Biochemist: The target is an ester cyclase from an Acidobacteriota bacterium.

Target sequence: MTRELIIQGLAEHQAGFLARSPEALTATHAPNGTFESPAHGLVTGRPAILEVYQYWYKAFPDFSLHWGSAVIEAPRAAVFWKFEGTTTGPFFGEVRPGTPIRMSGAAEYTFGDEGILSVRHIFDFSAVLVSAGVLKIKPA

Starting minibinder sequence: SVEDLSDDQAVEAALKASAEVIKANGGTKEIAEKVRRLFRRRLKIFKKAGGTKQLFIDLAPKIAKNYLDLLNQ

Here is the predicted structure of the unmutated complex.
């Protein structure tokens, strides 16, 4: 995997988010690739990965990501992202509907010839659940 | 209709839609060829995902900008 191929792979994956298409996003993963995040744990394979993207777009149909520069050391890349969306559907519980959610995070990718071999998202999942009204912070 | 375009015609329409983005990033034949290759690969993904040529062309400037930003960092 060259640096240029990784940049192309990132651009193809980010285009899936621009299209708000779980199917387009899933197609950029390797057939037996992995997806990991604090929300879903580790999931393997395109069918499970598709369900993750479908869940997020059902919860936040209007969500968007904004990306900073990528740190690339082939075959790996790390991208920092900012999420914006509005609570609409269930999100690991009942949400407070119509609530603007903003969060920051990072994604670490490993690329192979068949697509994304692995992606690991890092973000403060507890904070988003509190903001969405799913969790309540207990007073100190 | 846009859906009657051939794949090559849809890629050229996406390039035309992205002309300002390409110009802002040097506007060379080399830059335009890199973006054309990206759009050929993206069109294949869009078709497999049930996407339309109209959506592909509508998103083209943002896709090109993201790609060129990554390339030039």
């Amino acid at each position: 995997m060259t640096r240029e191929l990784i940049i192309q792979g990132l651009a193809e994956h980010q285009a899936g988010f621009l299209a708000r298409s779980p199917e387009a996003l899933t197609a950029t993963h390797a057939p037996n690739g992995t997806f990991e995040s604090p929300a879903h744990g580790l999931v393997t394979g395109r069918p499970a990965i598709l369900e993750v993207y479908q869940y997020w777009y059902k919860a936040f149909p209007d969500f968007s990501l904004h990306w900073g520069s990528a740190v690339i050391e082939a075959p790996r890349a790390a991208v920092f992202w900012k999420f914006e969306g509005t609570t609409t559907g269930p999100f690991f519980g009942e949400v407070r509907p119509g609530t603007p959610i903003r969060m920051s995070g990072a994604a670490e990718y490993t690329f192979g010839d068949e697509g994304i071999l692995s992606v690991r998202h890092i973000f403060d999942f507890s904070a988003v659940l509190v903001s969405a009204g799913v969790l309540k912070i207990k007073p100190a | 209709s846009v859906e009657d375009l051939s794949d090559d015609q849809a890629v050229e329409a996406a390039l035309k839609a992205s002309a300002e983005v390409i110009k802002a990033n040097g506007g060379t034949k080399e830059i335009a060829e890199k973006v054309r290759r990206l759009f050929r690969r993206r069109l294949k993904i869009f078709k497999k995902a049930g996407g339309t040529k109209q959506l592909f062309i509508d998103l083209a400037p943002k896709i090109a900008k993201n790609y060129l930003d990554l390339l030039n960092q």

Every structure and binding outcome here is predicted by computation rather than measured.

Give me a call on the binder substitution Q73R: keep, cut, or indifferent?

Structural biologist: Cut; predicted binding worsens sharply. The binder's terminal Q73 rests against target S69 and A70 and hydrogen-bonds to the A70 backbone. Arginine keeps S69 but bonds to target R3 and the G68 backbone instead, apparently a poor exchange.

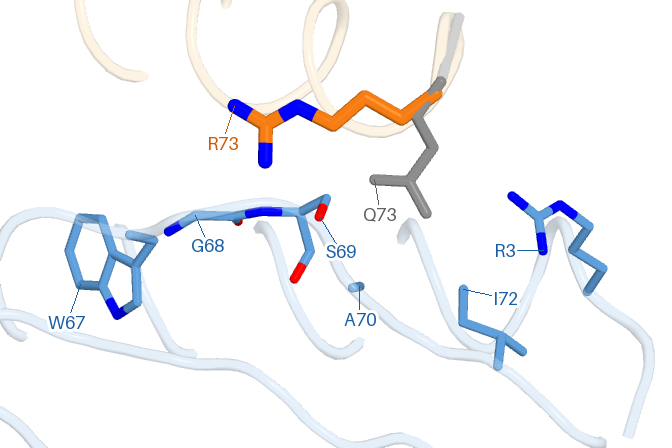
Q73R near target R3, G68, S69 and A70, with the old side chain gray, the new one orange and target residues blue. Each close-up shows one of several predicted models, with close polar atoms joined by dashes; some don't hold up in repeat predictions, and the text doesn't count them.

Biochemist: Does L38F/A49R/Y67L weaken or strengthen binding?

Structural biologist: It greatly weakens predicted binding. In the incumbent, our best design so far, L38 grazes the target, A49 meets target E23 and A24, and Y67 covers target I7, Q8 and A11. This candidate cannot be placed reliably, so contacts cannot explain the loss.

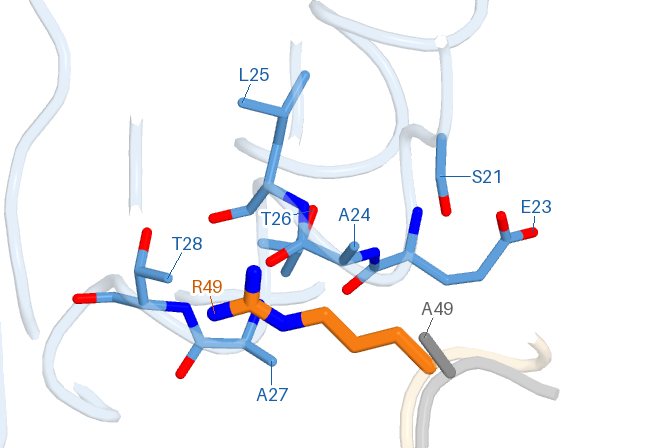
A49R laid onto the earlier design's pose, near target E23 and A24.

Biochemist: Identify the impact of K34Y/R41N/L70M on binding strength.

Structural biologist: Computed strength falls steeply. Beforehand, K34 brushes target E4, R41 forms a salt bridge with target E12, and L70 lies against target I7, L10 and A11. The new arrangement is uncertain, and no single substitution can be blamed.

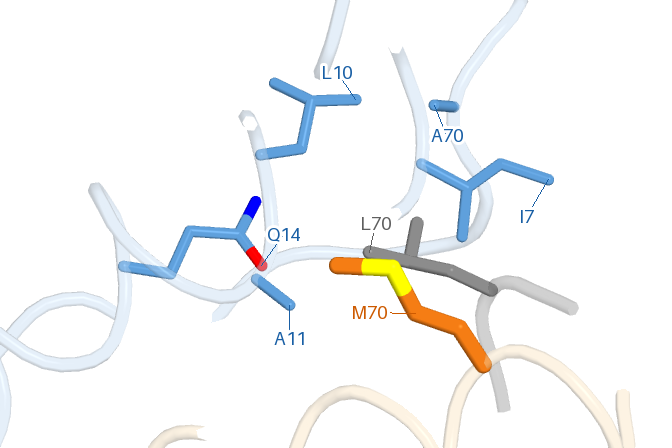
L70M beside target I7, L10 and A11.

Biochemist: Does K62R reduce how well the binder holds on?

Structural biologist: No, the modelled hold is about the same. Arginine leans more fully on target L18 than lysine does, without evident benefit, so K62 stays.

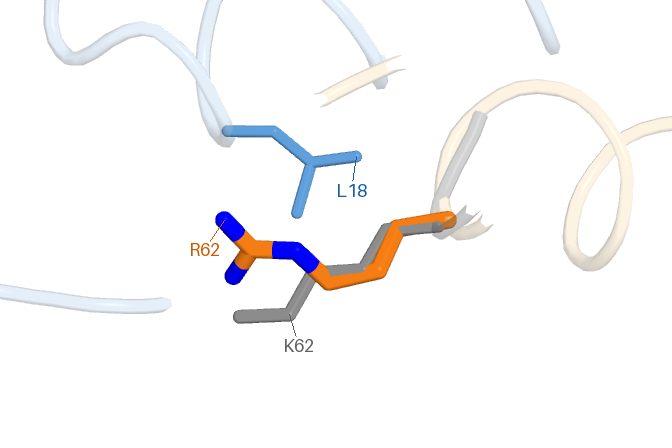
K62R beside target L18.

Biochemist: What is the expected outcome of Y67I?

Structural biologist: Diminished binding is expected. Isoleucine keeps target Q8 and A11 but loses I7. The binder shifts, and the salt bridge to target E12 passes from binder R41 to R42. A short, beta-branched side chain may be unable to span this patch.

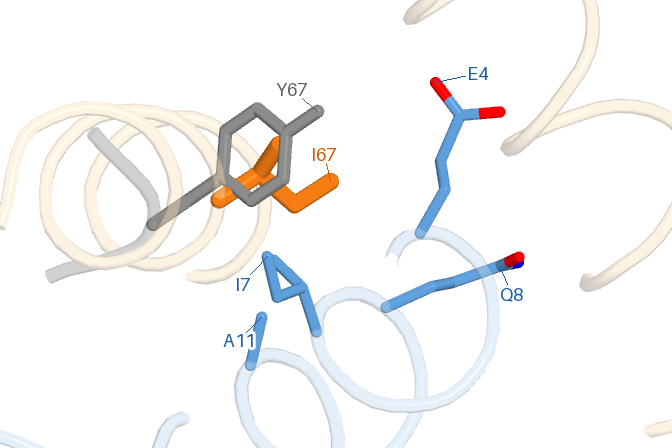
Y67I with target I7, Q8 and A11.

Biochemist: Keep, cut, or indifferent on Q73V?

Structural biologist: Cut; predicted binding worsens. Valine's backbone bonds to target R3, but the contacts with target S69 and A70 disappear. As with arginine, losing the hydrogen bond to A70 is a plausible cause.

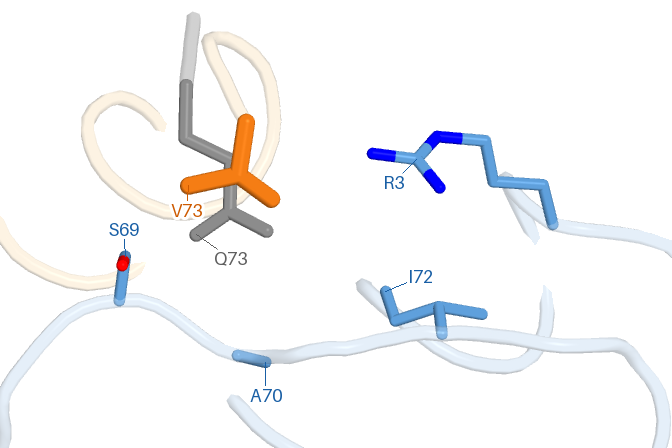
Q73V with target R3, S69 and A70.

Biochemist: Does G51L weaken or strengthen binding?

Structural biologist: It greatly strengthens predicted binding, and this candidate becomes the incumbent. The binder's loop glycine has no lasting target contact, whereas leucine settles against target S21. It probably buries surface that glycine, lacking a side chain, leaves open.

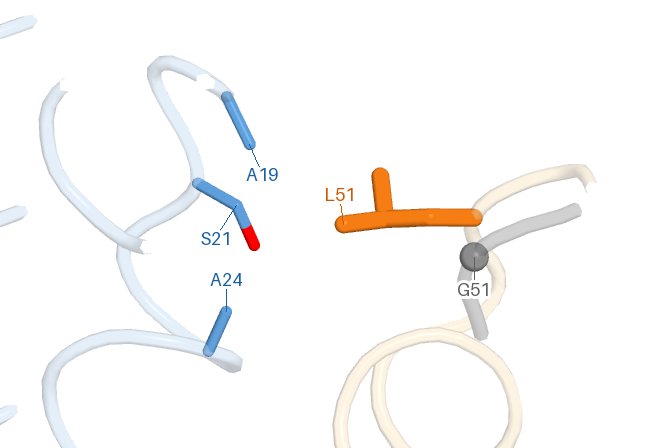
G51L near target A19, S21 and A24.

Biochemist: What impact does R41N have on binding strength?

Structural biologist: Computed strength is essentially unaffected. Arginine lies along target Q8 and pairs with E12, while asparagine only skims E12. That salt bridge seems dispensable here, though the incumbent keeps R41.

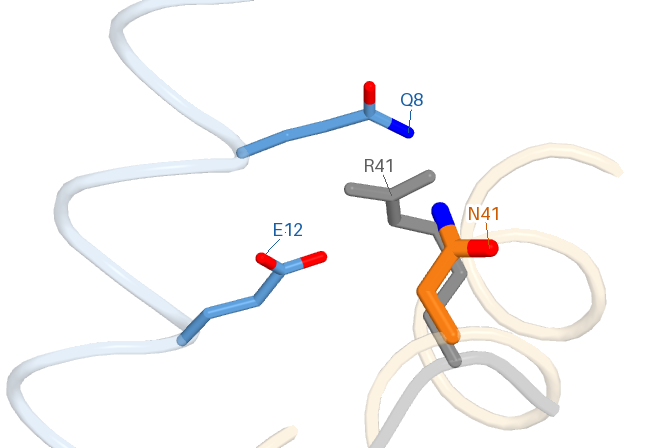
R41N opposite target Q8 and E12.

Biochemist: Does T28D/R42V/N66P loosen the binder's hold?

Structural biologist: No, the predicted hold becomes firmer, and all three substitutions join G51L in the incumbent. Binder position 28 stays off the interface. V42 gives up arginine's salt bridge and hydrogen bond to target E12 but still touches E12 and A15. P66 sits against target Q14, which asparagine only brushed.

Elsewhere, binder K34, I45 and F46 gain contact with target E4, E12 and A15, respectively, while Q73 fits less closely against target A70. The helices may seat better, but no substitution can be credited alone.

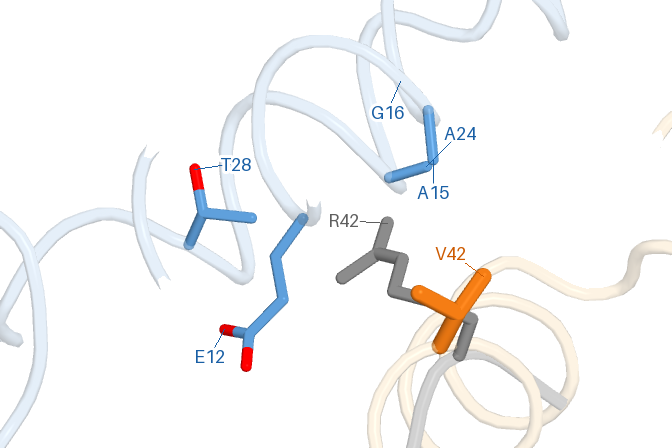
R42V near target E12 and A15.

Biochemist: What should we expect from F46I/L51F/Y67F?

Structural biologist: Diminished binding is predicted. F51 still meets target S21, and F67 retains tyrosine's partners, but I46 loses the contact phenylalanine made with target A15 and A19. That is the likeliest cause, although it is not isolated.

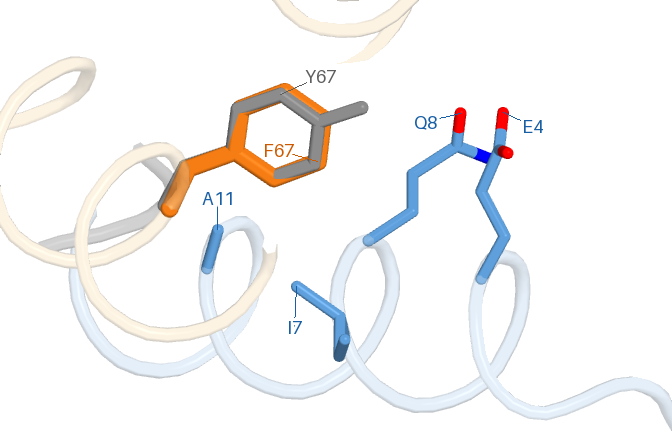
Y67F beside target I7, Q8 and A11.

Biochemist: Your call on A32V/P66N/Y67F?

Structural biologist: Indifferent; modelled binding is flat, and the incumbent stands. Binder position 32 has no stable target contact either way, F67 preserves the ring's contacts, and N66 only grazes target Q14, L18 and W67. Binder L70 leaves target S69 and A70 as Q73 moves against A70. Proline thus looks inessential.

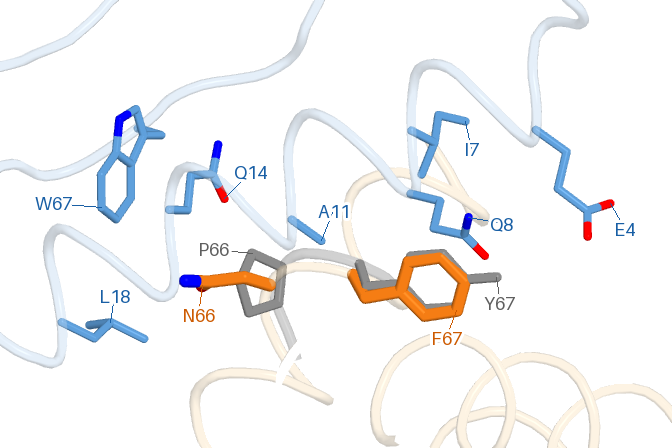
Y67F and P66N with target I7, Q8, A11, Q14, L18 and W67.

Biochemist: Is binding weaker or stronger with I45N?

Structural biologist: Neither; predicted binding is steady, so I45 stays. Isoleucine touches target E12 and A24, whereas asparagine meets A27. The position appears to tolerate a polar side chain.

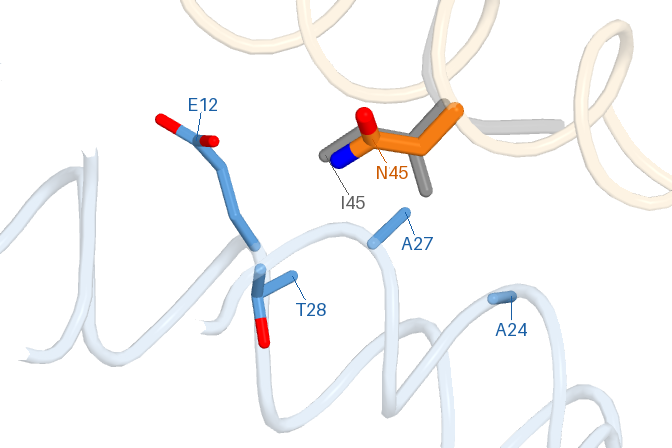
I45N among target E12, A24 and A27.

Biochemist: Identify the impact of F46W/Y67F/L70M.

Structural biologist: Computed binding strength hardly changes, so none is carried forward. W46 still covers target A15 and A19, F67 keeps tyrosine's partners, and M70 retains target I7, L10 and A70, though not S69. Binder L59 loses target A19, and P66 loses target Q14. Conserving large hydrophobic side chains probably preserves enough of the fit.

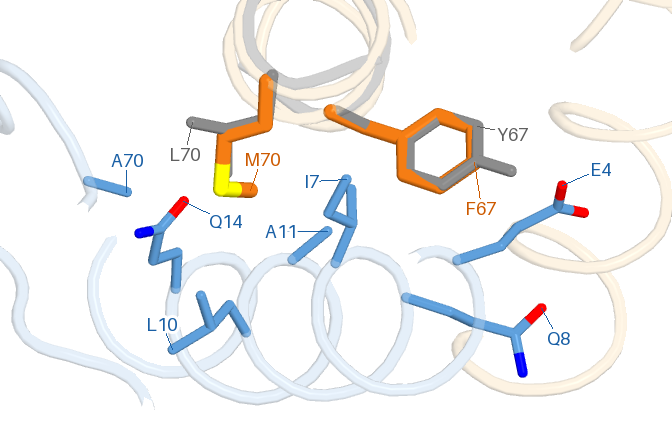
L70M and Y67F with target I7, Q8, L10, A11 and A70.

Biochemist: Does F46K/L70K/Q73T reduce the hold on the target?

Structural biologist: Yes, the predicted hold is much reduced. K46 abandons target A15 and A19. K70 bonds through its backbone to target R3 and still touches I7, L10 and A70, but brings a charge to that nonpolar patch. T73 hydrogen-bonds to target R3 in place of A70. Any of these could contribute.

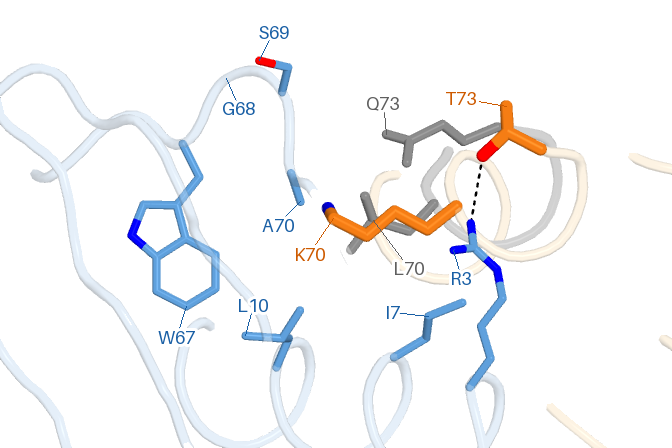
L70K and Q73T near target R3, I7, L10 and A70.

Biochemist: What is the expected outcome of Y67F alone?

Structural biologist: Binding is expected to stay about the same. Phenylalanine covers target I7, Q8 and A11 just as tyrosine does, suggesting the hydroxyl adds little. The incumbent keeps Y67.

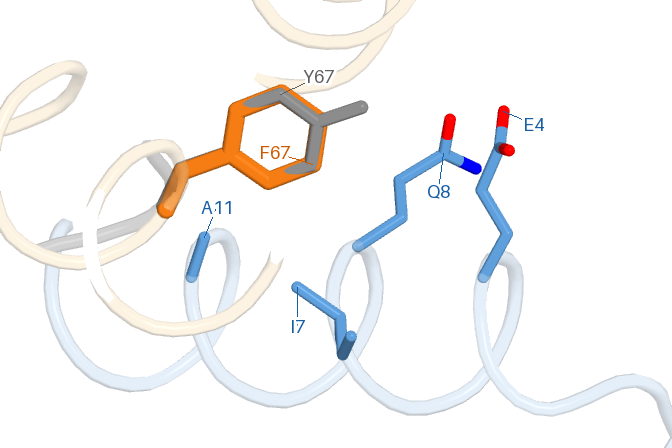
Y67F facing target E4, I7, Q8 and A11.

Biochemist: Give me a call on Y67L: keep, cut, or indifferent?

Structural biologist: Indifferent; predicted binding is flat, so tyrosine stays. Leucine drops target Q8 but keeps I7 and A11. Binder K34 and L38 gain backbone hydrogen bonds with Q8, perhaps offsetting losses such as K34's salt bridge to target E4. Reaching I7 may matter more than having a ring, although isoleucine was assessed in a different background.

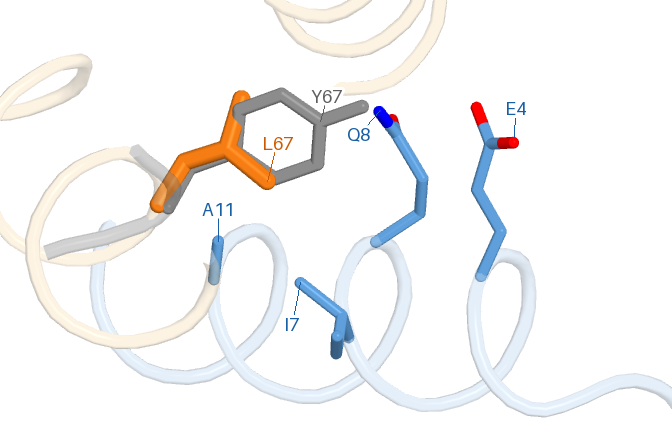
Y67L facing target E4, I7, Q8 and A11.

Biochemist: Which candidate ranks best overall?

Structural biologist: The one carrying T28D/R42V/G51L/N66P. It is predicted to bind far better than the start, with a confidently modelled interface.

Its sequence: SVEDLSDDQAVEAALKASAEVIKANGGDKEIAEKVRRLFRRVLKIFKKAGLTKQLFIDLAPKIAKPYLDLLNQ

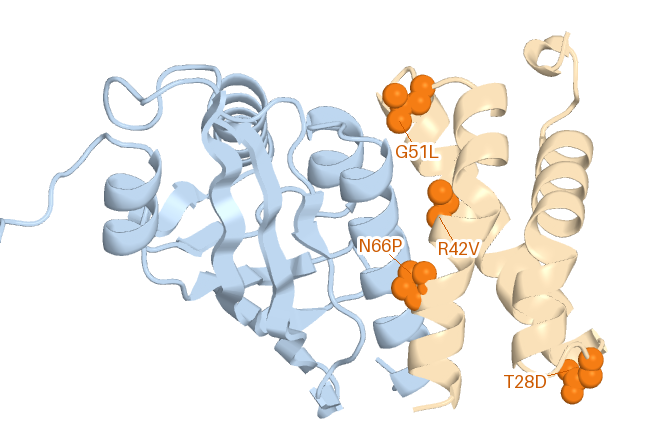
The whole final complex, with the target pale blue, the binder pale orange and side chains that differ from the start as orange spheres.

Biochemist: What does this target want from a binder?

Structural biologist: The predictions favor hydrophobic coverage of its helical surface. The clearest gain comes from leucine at binder position 51, against target S21. They also favor tyrosine, phenylalanine or leucine at 67, reaching target I7 and A11, and glutamine at 73, bonding to the target's A70 backbone. Combined substitutions suggest, less firmly, an aromatic ring at 46 over target A15 and A19, and leucine or methionine at 70 against target I7 and L10.

Binder positions 41, 45 and 62 tolerate the alternatives tried, and neither salt bridge to target E12 looks individually essential. The predictions argue against arginine or valine at 73 and isoleucine at 67, and more tentatively against losing the ring at 46 or placing lysine at 70.